Mutating a minibinder against a Bacteroidota phosphohistidine phosphatase

The starting design was a 65-residue minibinder that laid an acidic loop and two helices against its target, a phosphohistidine phosphatase from Bacteroidota. Every structure and outcome here reflects a computer model's view of the interface, not a laboratory measurement.

Target sequence: MKQVVIVRHGKAVPYGYEDDFTRDLRERGKNDAKLVSKDLKKQGVIPDTIISSPAKRAYKTAMIFAENLDFKRQDIITVEDIYDGLSTHEFLELIHKLPPSSNTVFFFGHNPGFYYYVCNLLDEFFSDMPTTSTVGINFDVDNWEQVEARSGKLKFHLVPRMFK

Starting binder sequence: MKIRRKPDGKLLITYEIAPGVIVDVEVEVDEDDRPYHKRFLKRNGLTFDQYAEFLLMRELRRRGL

This is the structural model for those sequences.
């Protein structure tokens, strides 16, 4: 069994003051990431691999998750194409290239792309994905190359307001 | 389907859900990812209307419509 956890970055400072790539998380965004990742730890959902957009708001969300889930920050992998707007087909190809030894992979990135990816991997998904939404999807497969569109099963959808 | 951007940044989508029954649906467009939005749509060959329809269907589903 393989698990993909899709995380939309936390709430960031408004567009307009900094270059979009370097926009930082608000305190709310940092706190939301802590709340969600601590709940994941309680549930025993621990990443083997973390892949993030290199944009500051996504990467910092990933670092907060990593800290609370005992994942080494230095092992976070950045993929520029996530920031560049990968198609659903290209995202699936990225999944197919995941290491065979990894069973639980966390992706950090942006809407609307991440919402489209979730909708592509599941048969049906109509929930909203606010910032820090964390969607766990299980695949009953032995290796990542067997993951197909609409073949995932939704295991959890965490949003920060659940913990406030 | 008609789409208008409100001063607060939300989209107002006017849609006929049944013959003669017209609803206005407000959909939040998240400013956090606005420049990413443009790159994603361009890379994926999506029009703004297709994206707006996607947002509309999410909101209608959330309302049980």
């Amino acid at each position: 069994m393989k698990q993909v956890v899709i995380v939309r970055h936390g709430k960031a400072v408004p567009y307009g003051y900094e270059d979009d790539f370097t926009r930082d998380l608000r305190e709310r965004g940092k706190n939301d990431a802590k709340l969600v990742s601590k709940d994941l730890k309680k549930q025993g959902v621990i990443p083997d691999t973390i892949i993030s957009s290199p944009a500051k708001r996504a990467y910092k969300t990933a670092m907060i998750f990593a800290e609370n889930l005992d994942f080494k920050r230095q092992d976070i992998i950045t993929v520029e194409d996530i920031y560049d707007g990968l198609s659903t087909h290209e995202f699936l190809e990225l999944i197919h290239k995941l290491p065979p030894s990894s069973n639980t992979v966390f992706f950090f990135g942006h809407n609307p792309g991440f919402y489209y990816y979730v909708c592509n991997l599941l048969d049906e998904f109509f929930s909203d994905m606010p910032t820090t939404s964390t969607v766990g999807i299980n695949f009953d497969v032995d290796n990542w190359e067997q993951v197909e569109a609409r073949s995932g099963k939704l295991k959890f959808h965490l949003v920060p307001r659940m913990f406030k | 389907m008609k789409i208008r951007r409100k001063p607060d940044g939300k989209l107002l989508i006017t849609y006929e859900i049944a013959p003669g029954v017209i609803v206005d649906v407000e959909v939040e467009v998240d400013e956090d990812d606005r420049p990413y939005h443009k790159r994603f749509l361009k890379r994926n060959g999506l029009t703004f209307d297709q994206y707006a329809e996607f947002l509309l269907m999410r909101e209608l589903r959330r309302r049980g419509l």

The binder's loop placed Asp30, Asp32 and Asp33 in a basic pocket formed by target Arg8, His9, Lys11, Arg57 and His110. From its first helix, Tyr36 and Phe40 covered target Gly85, Pro112 and Gly113, while Arg43 reached nearby acidic residues. From its second, Tyr51 and Phe54 met the aromatic patch formed by target Tyr115 and Tyr116.

The first variant changed aspartate 33 to proline and phenylalanine 54 to arginine. Asp33 had formed salt bridges with target Arg8 and Arg57 and hydrogen bonds with His9, His110 and the Asn111 backbone; Phe54 had rested against target Tyr115, Tyr116 and Cys119. This was a far poorer predicted binder, with no reliable placement on the target. Proline cannot replace a carboxylate's bonds, and arginine brings charge to a largely nonpolar contact, so either could have been responsible.

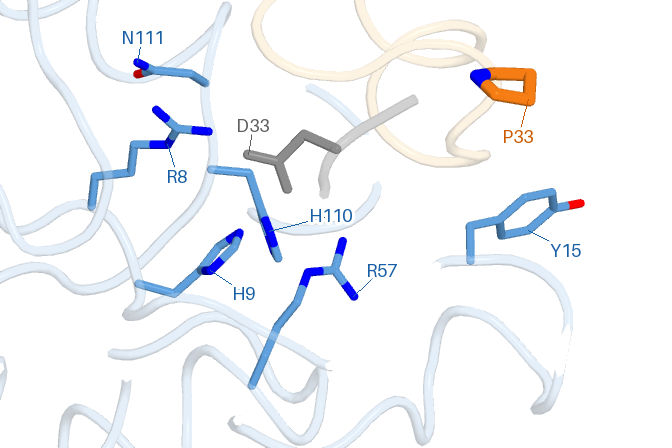
Aspartate 33 to proline, overlaid on the earlier design's pose near target Arg8, His9, Arg57 and His110, with the old side chain gray, the new one orange and target residues blue. In every panel, a dashed line is a polar contact in that particular model; the text counts only contacts that most of the models share.

Next came phenylalanine 40 to valine with arginine 43 to lysine. Phe40 had covered target Gly85, Pro112, Gly113 and Tyr116, and Arg43 had paired with target Asp81 and Glu90. The result was a far poorer predicted binder that could not be positioned with confidence. Both replacements are shorter, suggesting that keeping hydrophobicity and charge was not enough without reach.

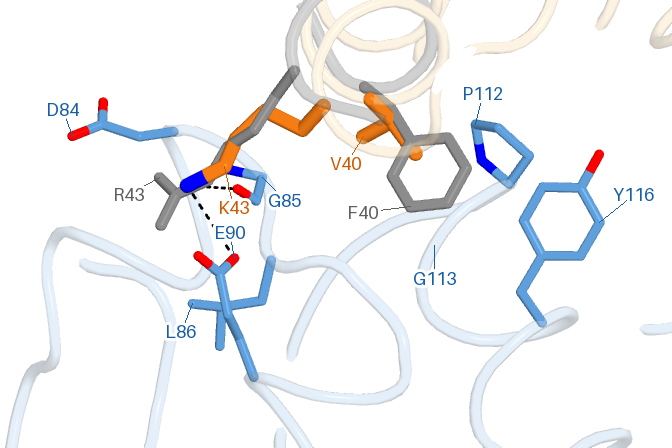
Arginine 43 to lysine and phenylalanine 40 to valine, near target Gly85, Glu90 and Tyr116.

A loop variant combined aspartate 32 to glycine with aspartate 33 to tyrosine. Asp32 had formed a salt bridge with target Lys11, beside Asp33 in the basic pocket. It proved a poorer predicted binder. Gly32 only grazed target Tyr15 and Arg23, and Tyr33 found no consistent partner. Removing negative charge from a positive pocket was the likely cost.

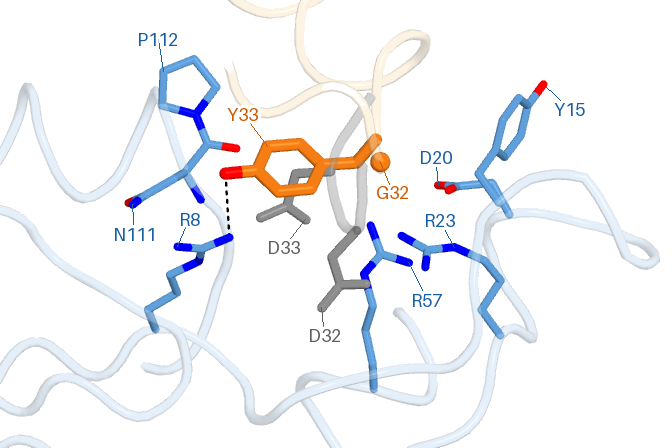
Aspartate 33 to tyrosine and aspartate 32 to glycine, near target Arg8, Arg23 and Arg57.

Aspartate 32 to lysine was then paired with tyrosine 36 to phenylalanine. Asp32 had touched target His9 and Lys11, while Tyr36 had nestled among target Tyr83, Gly85 and His110 through Gly113. The pair made a far poorer predicted binder, without a dependable pose. Repulsion between binder Lys32 and target Lys11 is plausible, although the lost tyrosine hydroxyl was not tested separately.

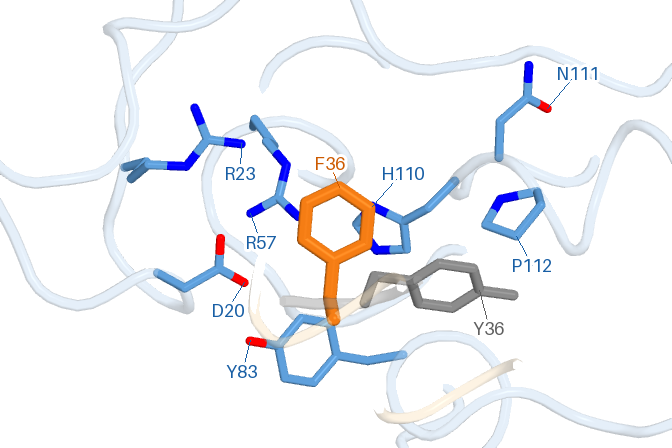
Tyrosine 36 to phenylalanine, near target Tyr83, His110 and Pro112.

Proline 35 to lysine altered a residue early in the first helix that had leaned on target Tyr15 and Asp20. Predicted binding was essentially unchanged. Lys35 kept those neighbors, and the backbones of binder residues 34 and 35 gained hydrogen bonds to target Tyr15, with no evident benefit.

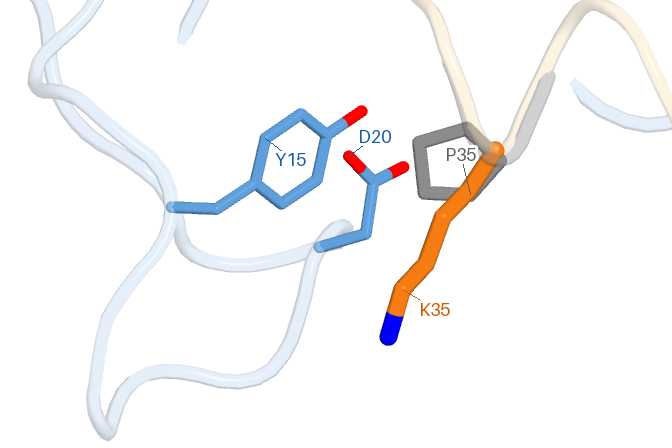
Proline 35 to lysine, beside target Tyr15 and Asp20.

In the second helix, arginine 61 to lysine replaced a side chain that had paired with target Glu124 and touched Phe126. This was a comparable predicted binder, so the starting design stayed. Lys61 kept only the Phe126 contact, suggesting that the salt bridge contributed little.

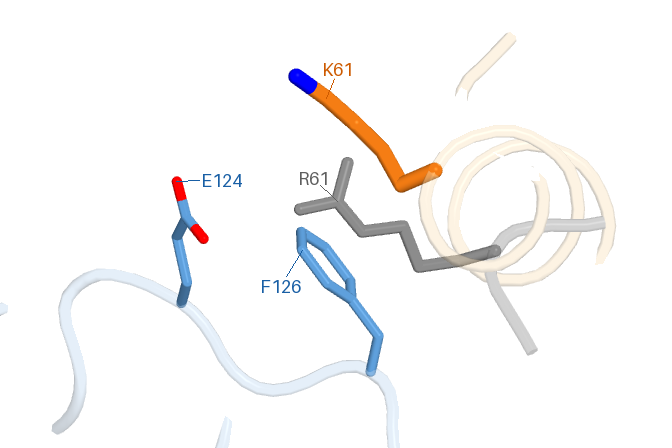
Arginine 61 to lysine, beside target Glu124 and Phe126.

Histidine 37 to threonine changed a first-helix residue resting on target Pro112. The variant was a better predicted binder and became the best design so far. Thr37 still touched Pro112, while binder Asp33 lost its contacts with target Asn111, and binder Phe40 no longer met Pro112. These contacts do not explain the gain.

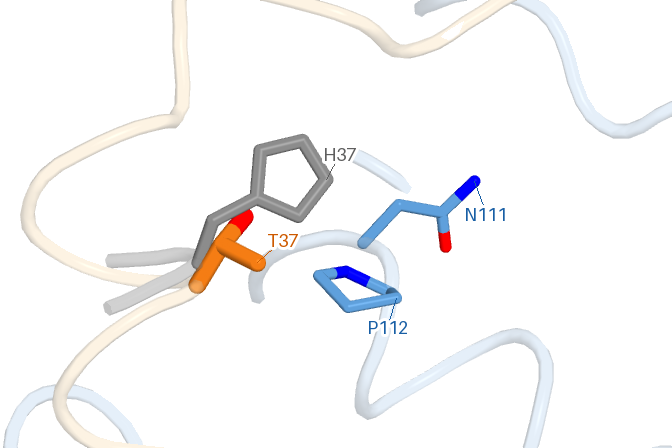
Histidine 37 to threonine, beside target Asn111 and Pro112.

With Thr37 carried forward, arginine 61 to lysine was combined with arginine 62 to methionine. Both arginines had touched target Phe126, and they had paired with target Glu124 and Asp128, respectively. The variant was neither a better nor a poorer predicted binder. Both replacements lay against Phe126 without the salt bridges, so those charge pairs appeared dispensable.

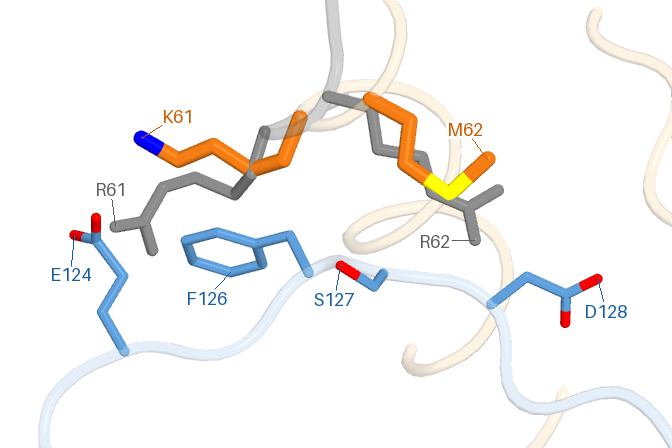
Arginine 62 to methionine and arginine 61 to lysine, near target Glu124, Phe126 and Asp128.

Phenylalanine 40 to tyrosine added a hydroxyl to the ring lying over target Gly85, Gly113 and Tyr116. Predicted binding stayed about level. Tyr40 kept those contacts, reached target Pro112 and hydrogen-bonded to the backbone of target Leu86. The ring probably did the main work, since a new hydrogen bond often just replaces one to water.

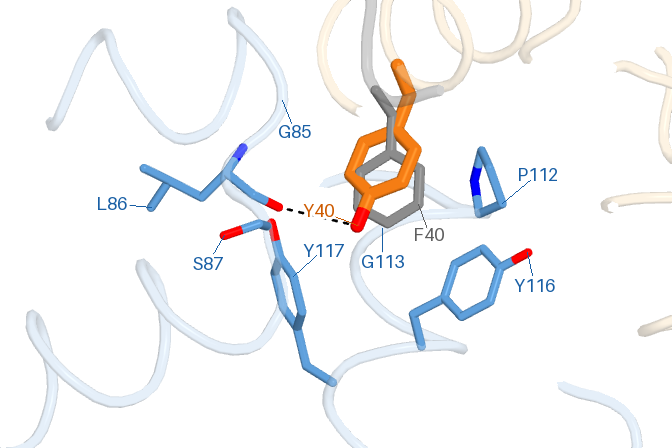
Phenylalanine 40 to tyrosine, near target Gly85, Leu86, Pro112 and Tyr116.

Another variant joined tyrosine 36 to arginine with tyrosine 51 to leucine. Tyr36 had sat between target Tyr83 and the His110 region, and Tyr51 had touched target Pro112 and Tyr116. It was a similar predicted binder to the best design so far. Arg36 hydrogen-bonded to target Tyr83 and paired with Asp20 but approached the positive Arg57, while binder Leu51 retained only Tyr116. Gains and losses may have cancelled.

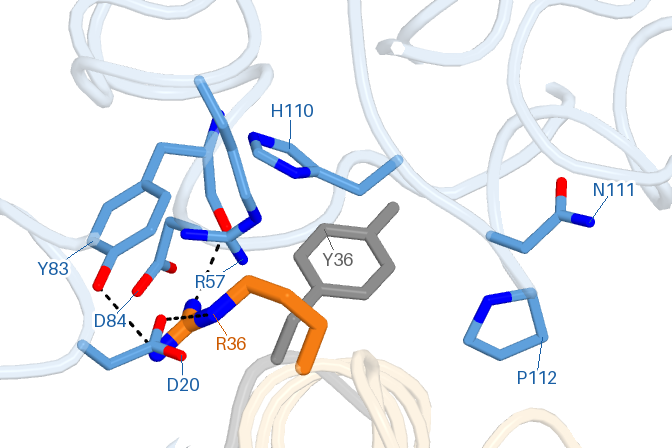
Tyrosine 36 to arginine, near target Asp20, Arg57, Tyr83 and His110.

Proline 35 to aspartate put an acid where the proline had met target Tyr15 and Asp20. It left predicted binding much as before. Asp35 kept both contacts and gained a backbone hydrogen bond to Tyr15, though its charge lay near that of Asp20. With lysine also tolerated, this position seemed fairly indifferent to charge.

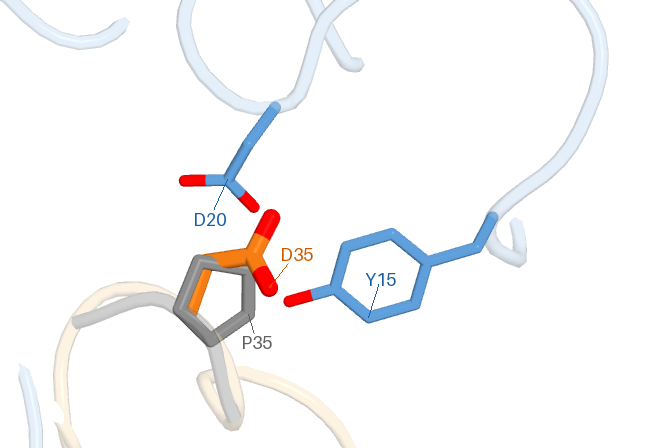
Proline 35 to aspartate, beside target Tyr15 and Asp20.

Phenylalanine 54 to tyrosine modified the ring set against target Tyr115, Tyr116 and Cys119. A poorer predicted binder resulted. Tyr54 kept the tyrosines but lost Cys119, and binder Arg62 lost its salt bridge to target Asp128. The hydroxyl may have been too bulky or polar for this patch.

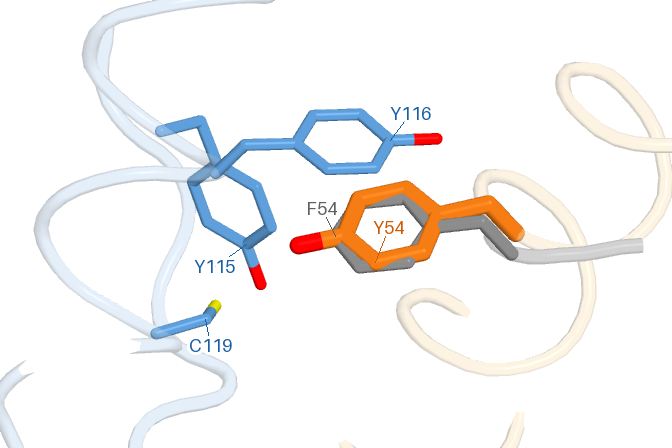
Phenylalanine 54 to tyrosine, beside target Tyr115, Tyr116 and Cys119.

Phenylalanine 40 to alanine left a methyl group where the ring had covered target Gly85, Gly113 and Tyr116. This was a far poorer predicted binder. Ala40 merely brushed target Asp84 and Gly85, and neighboring polar contacts rearranged. Glycines leave the target's backbone open to a broad, flat ring, and alanine was presumably too small to cover that surface.

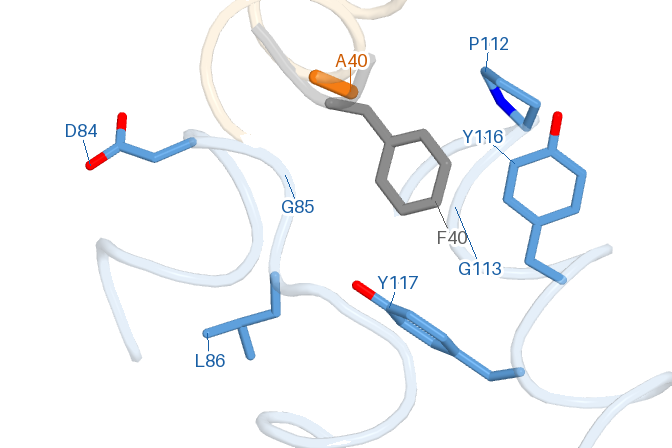
Phenylalanine 40 to alanine, near target Gly85, Gly113 and Tyr116.

Aspartate 32 to glutamate came with proline 35 to glutamate. In the Thr37 design, Asp32 had paired with target Lys11 and hydrogen-bonded through its backbone to target Arg23; Pro35 had touched target Tyr15 and Asp20. Together they gave a better predicted binder, and both were kept. Glu32 added a salt bridge to Arg23 and contacts with target His9, Ala12 and Thr131, while the backbones of binder Arg34 and Glu35 bonded to Tyr15. The longer acid at 32 may have spanned the basic pocket better, but neither mutation was tested alone.

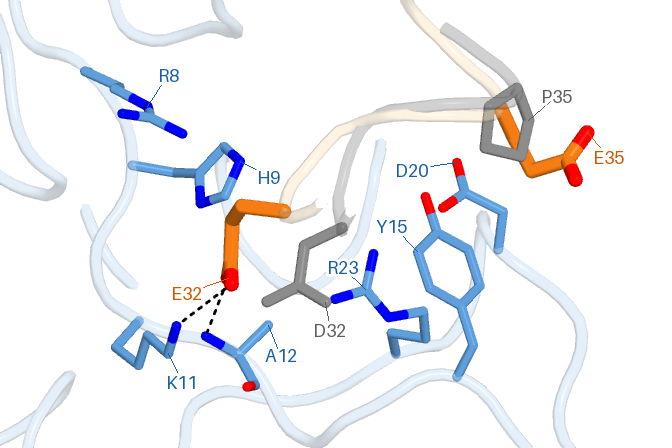
Aspartate 32 to glutamate and proline 35 to glutamate, near target Lys11, Tyr15, Asp20 and Arg23.

On that design, phenylalanine 40 to isoleucine was tried with arginine 43 to proline. Phe40 had lain across target Gly85, Pro112, Gly113 and Tyr116, and Arg43 had bridged to target Asp81 and Glu90. The variant was a far poorer predicted binder whose placement remained uncertain. It lacked both the ring and the charge, and proline may also have disrupted the helix.

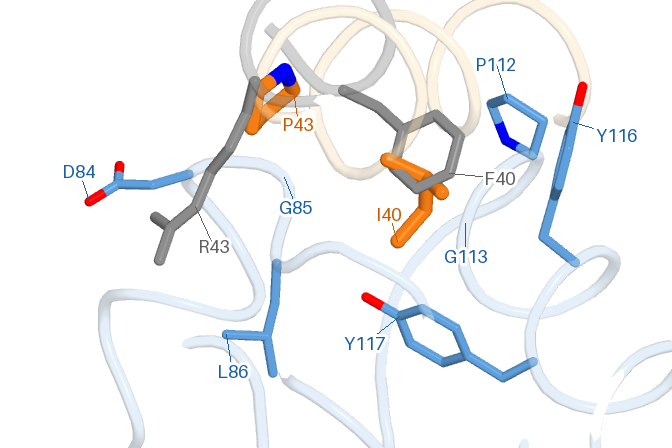
Arginine 43 to proline and phenylalanine 40 to isoleucine, overlaid on the earlier design's pose near target Gly85, Leu86 and Tyr116.

Arginine 34 to aspartate accompanied phenylalanine 40 to valine. Arg34 had contacted target Tyr15, and Phe40 had occupied its patch around target Gly85 and Gly113. This produced a far poorer predicted binder. Asp34 had no lasting contact, Val40 reached only target Pro112 and Tyr116, and binder Asp33 lost its hydrogen bond to target His110. Uncovering the glycines fits the other losses at position 40, although Asp34 may have contributed.

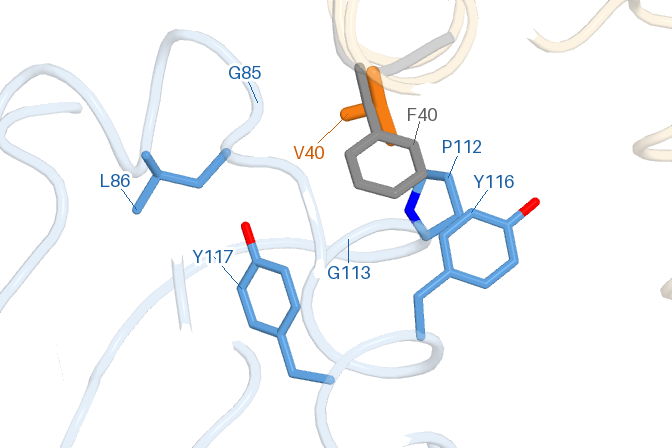
Phenylalanine 40 to valine, near target Gly85, Pro112, Gly113 and Tyr116.

Arginine 58 to methionine and arginine 62 to glutamate replaced residues that had both paired with target Asp128 and contacted Phe126; Arg58 had also touched target Tyr115. The variant was an equivalent predicted binder and was set aside. Met58 stayed on Tyr115, Glu62 skimmed target Phe126 and Ser127, and binder Phe54 regained contact with target Cys119. Salt bridges along this edge again seemed to matter little.

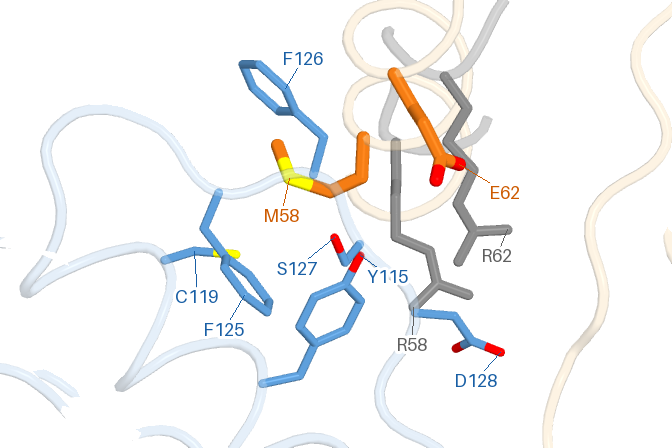
Arginine 58 to methionine and arginine 62 to glutamate, near target Tyr115, Phe126 and Asp128.

Tyrosine 36 to histidine was combined with arginine 61 to lysine. Tyr36 had contacted target Tyr83, Gly85 and His110 through Gly113, whereas Arg61 by then touched only target Phe126. This was a better predicted binder, and both mutations were retained. His36 lay against Tyr83 and His110 and hydrogen-bonded to the Tyr83 backbone, while Lys61 stayed on Phe126. Binder Asp33 recovered its bond to target Asn111, and binder Arg39 exchanged its bond to the Tyr83 backbone for a salt bridge with target Asp84. Because Lys61 had been neutral earlier, the smaller polar ring is the likelier cause, though it was never tested alone.

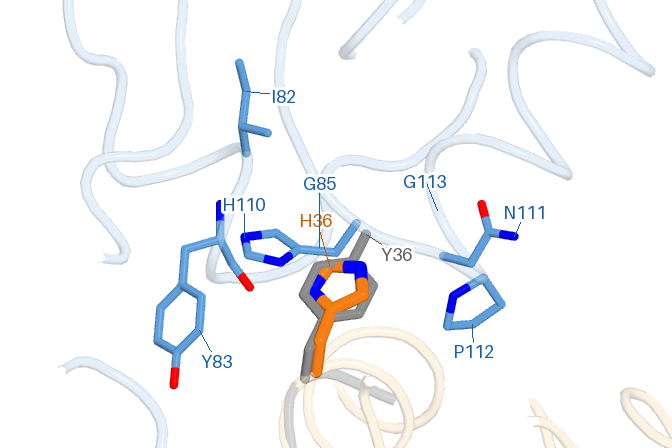
Tyrosine 36 to histidine, near target Tyr83, His110 and Asn111.

That variant was the best overall, carrying Glu32, Glu35, His36, Thr37 and Lys61. It was a far better predicted binder than the starting design, with a confidently modelled interface.

Final binder sequence: MKIRRKPDGKLLITYEIAPGVIVDVEVEVDEEDREHTKRFLKRNGLTFDQYAEFLLMRELKRRGL

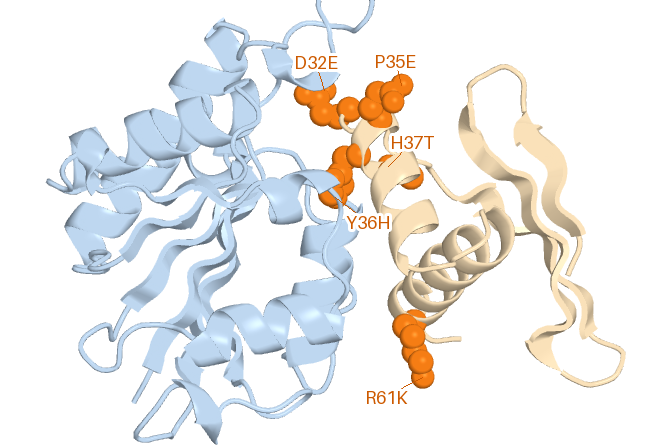
The final complex, with the target pale blue, the binder pale orange and side chains that differ from the start as orange spheres.

For this target, the predictions favor an acidic binder loop in the basic pocket, with aspartate at 33 between target Arg8 and Arg57 and glutamate at 32 reaching target Lys11 and Arg23. They favor phenylalanine or tyrosine at binder position 40 over the target's glycines, and phenylalanine at 54 against target Tyr115 and Tyr116. In the first helix, threonine at 37 helped alone, and histidine at 36 probably helped too. Binder Arg43 is worth keeping opposite target Asp81 and Glu90, although it was only ever changed together with Phe40.

Binder positions 35, 58, 61 and 62 appear to leave room for different charges. What the predictions discourage is stripping or reversing the loop's negative charge, putting proline at 33 or 43, using a small or branched aliphatic side chain at 40, or adding polarity at 54, bearing in mind that several of these warnings rest on paired mutations.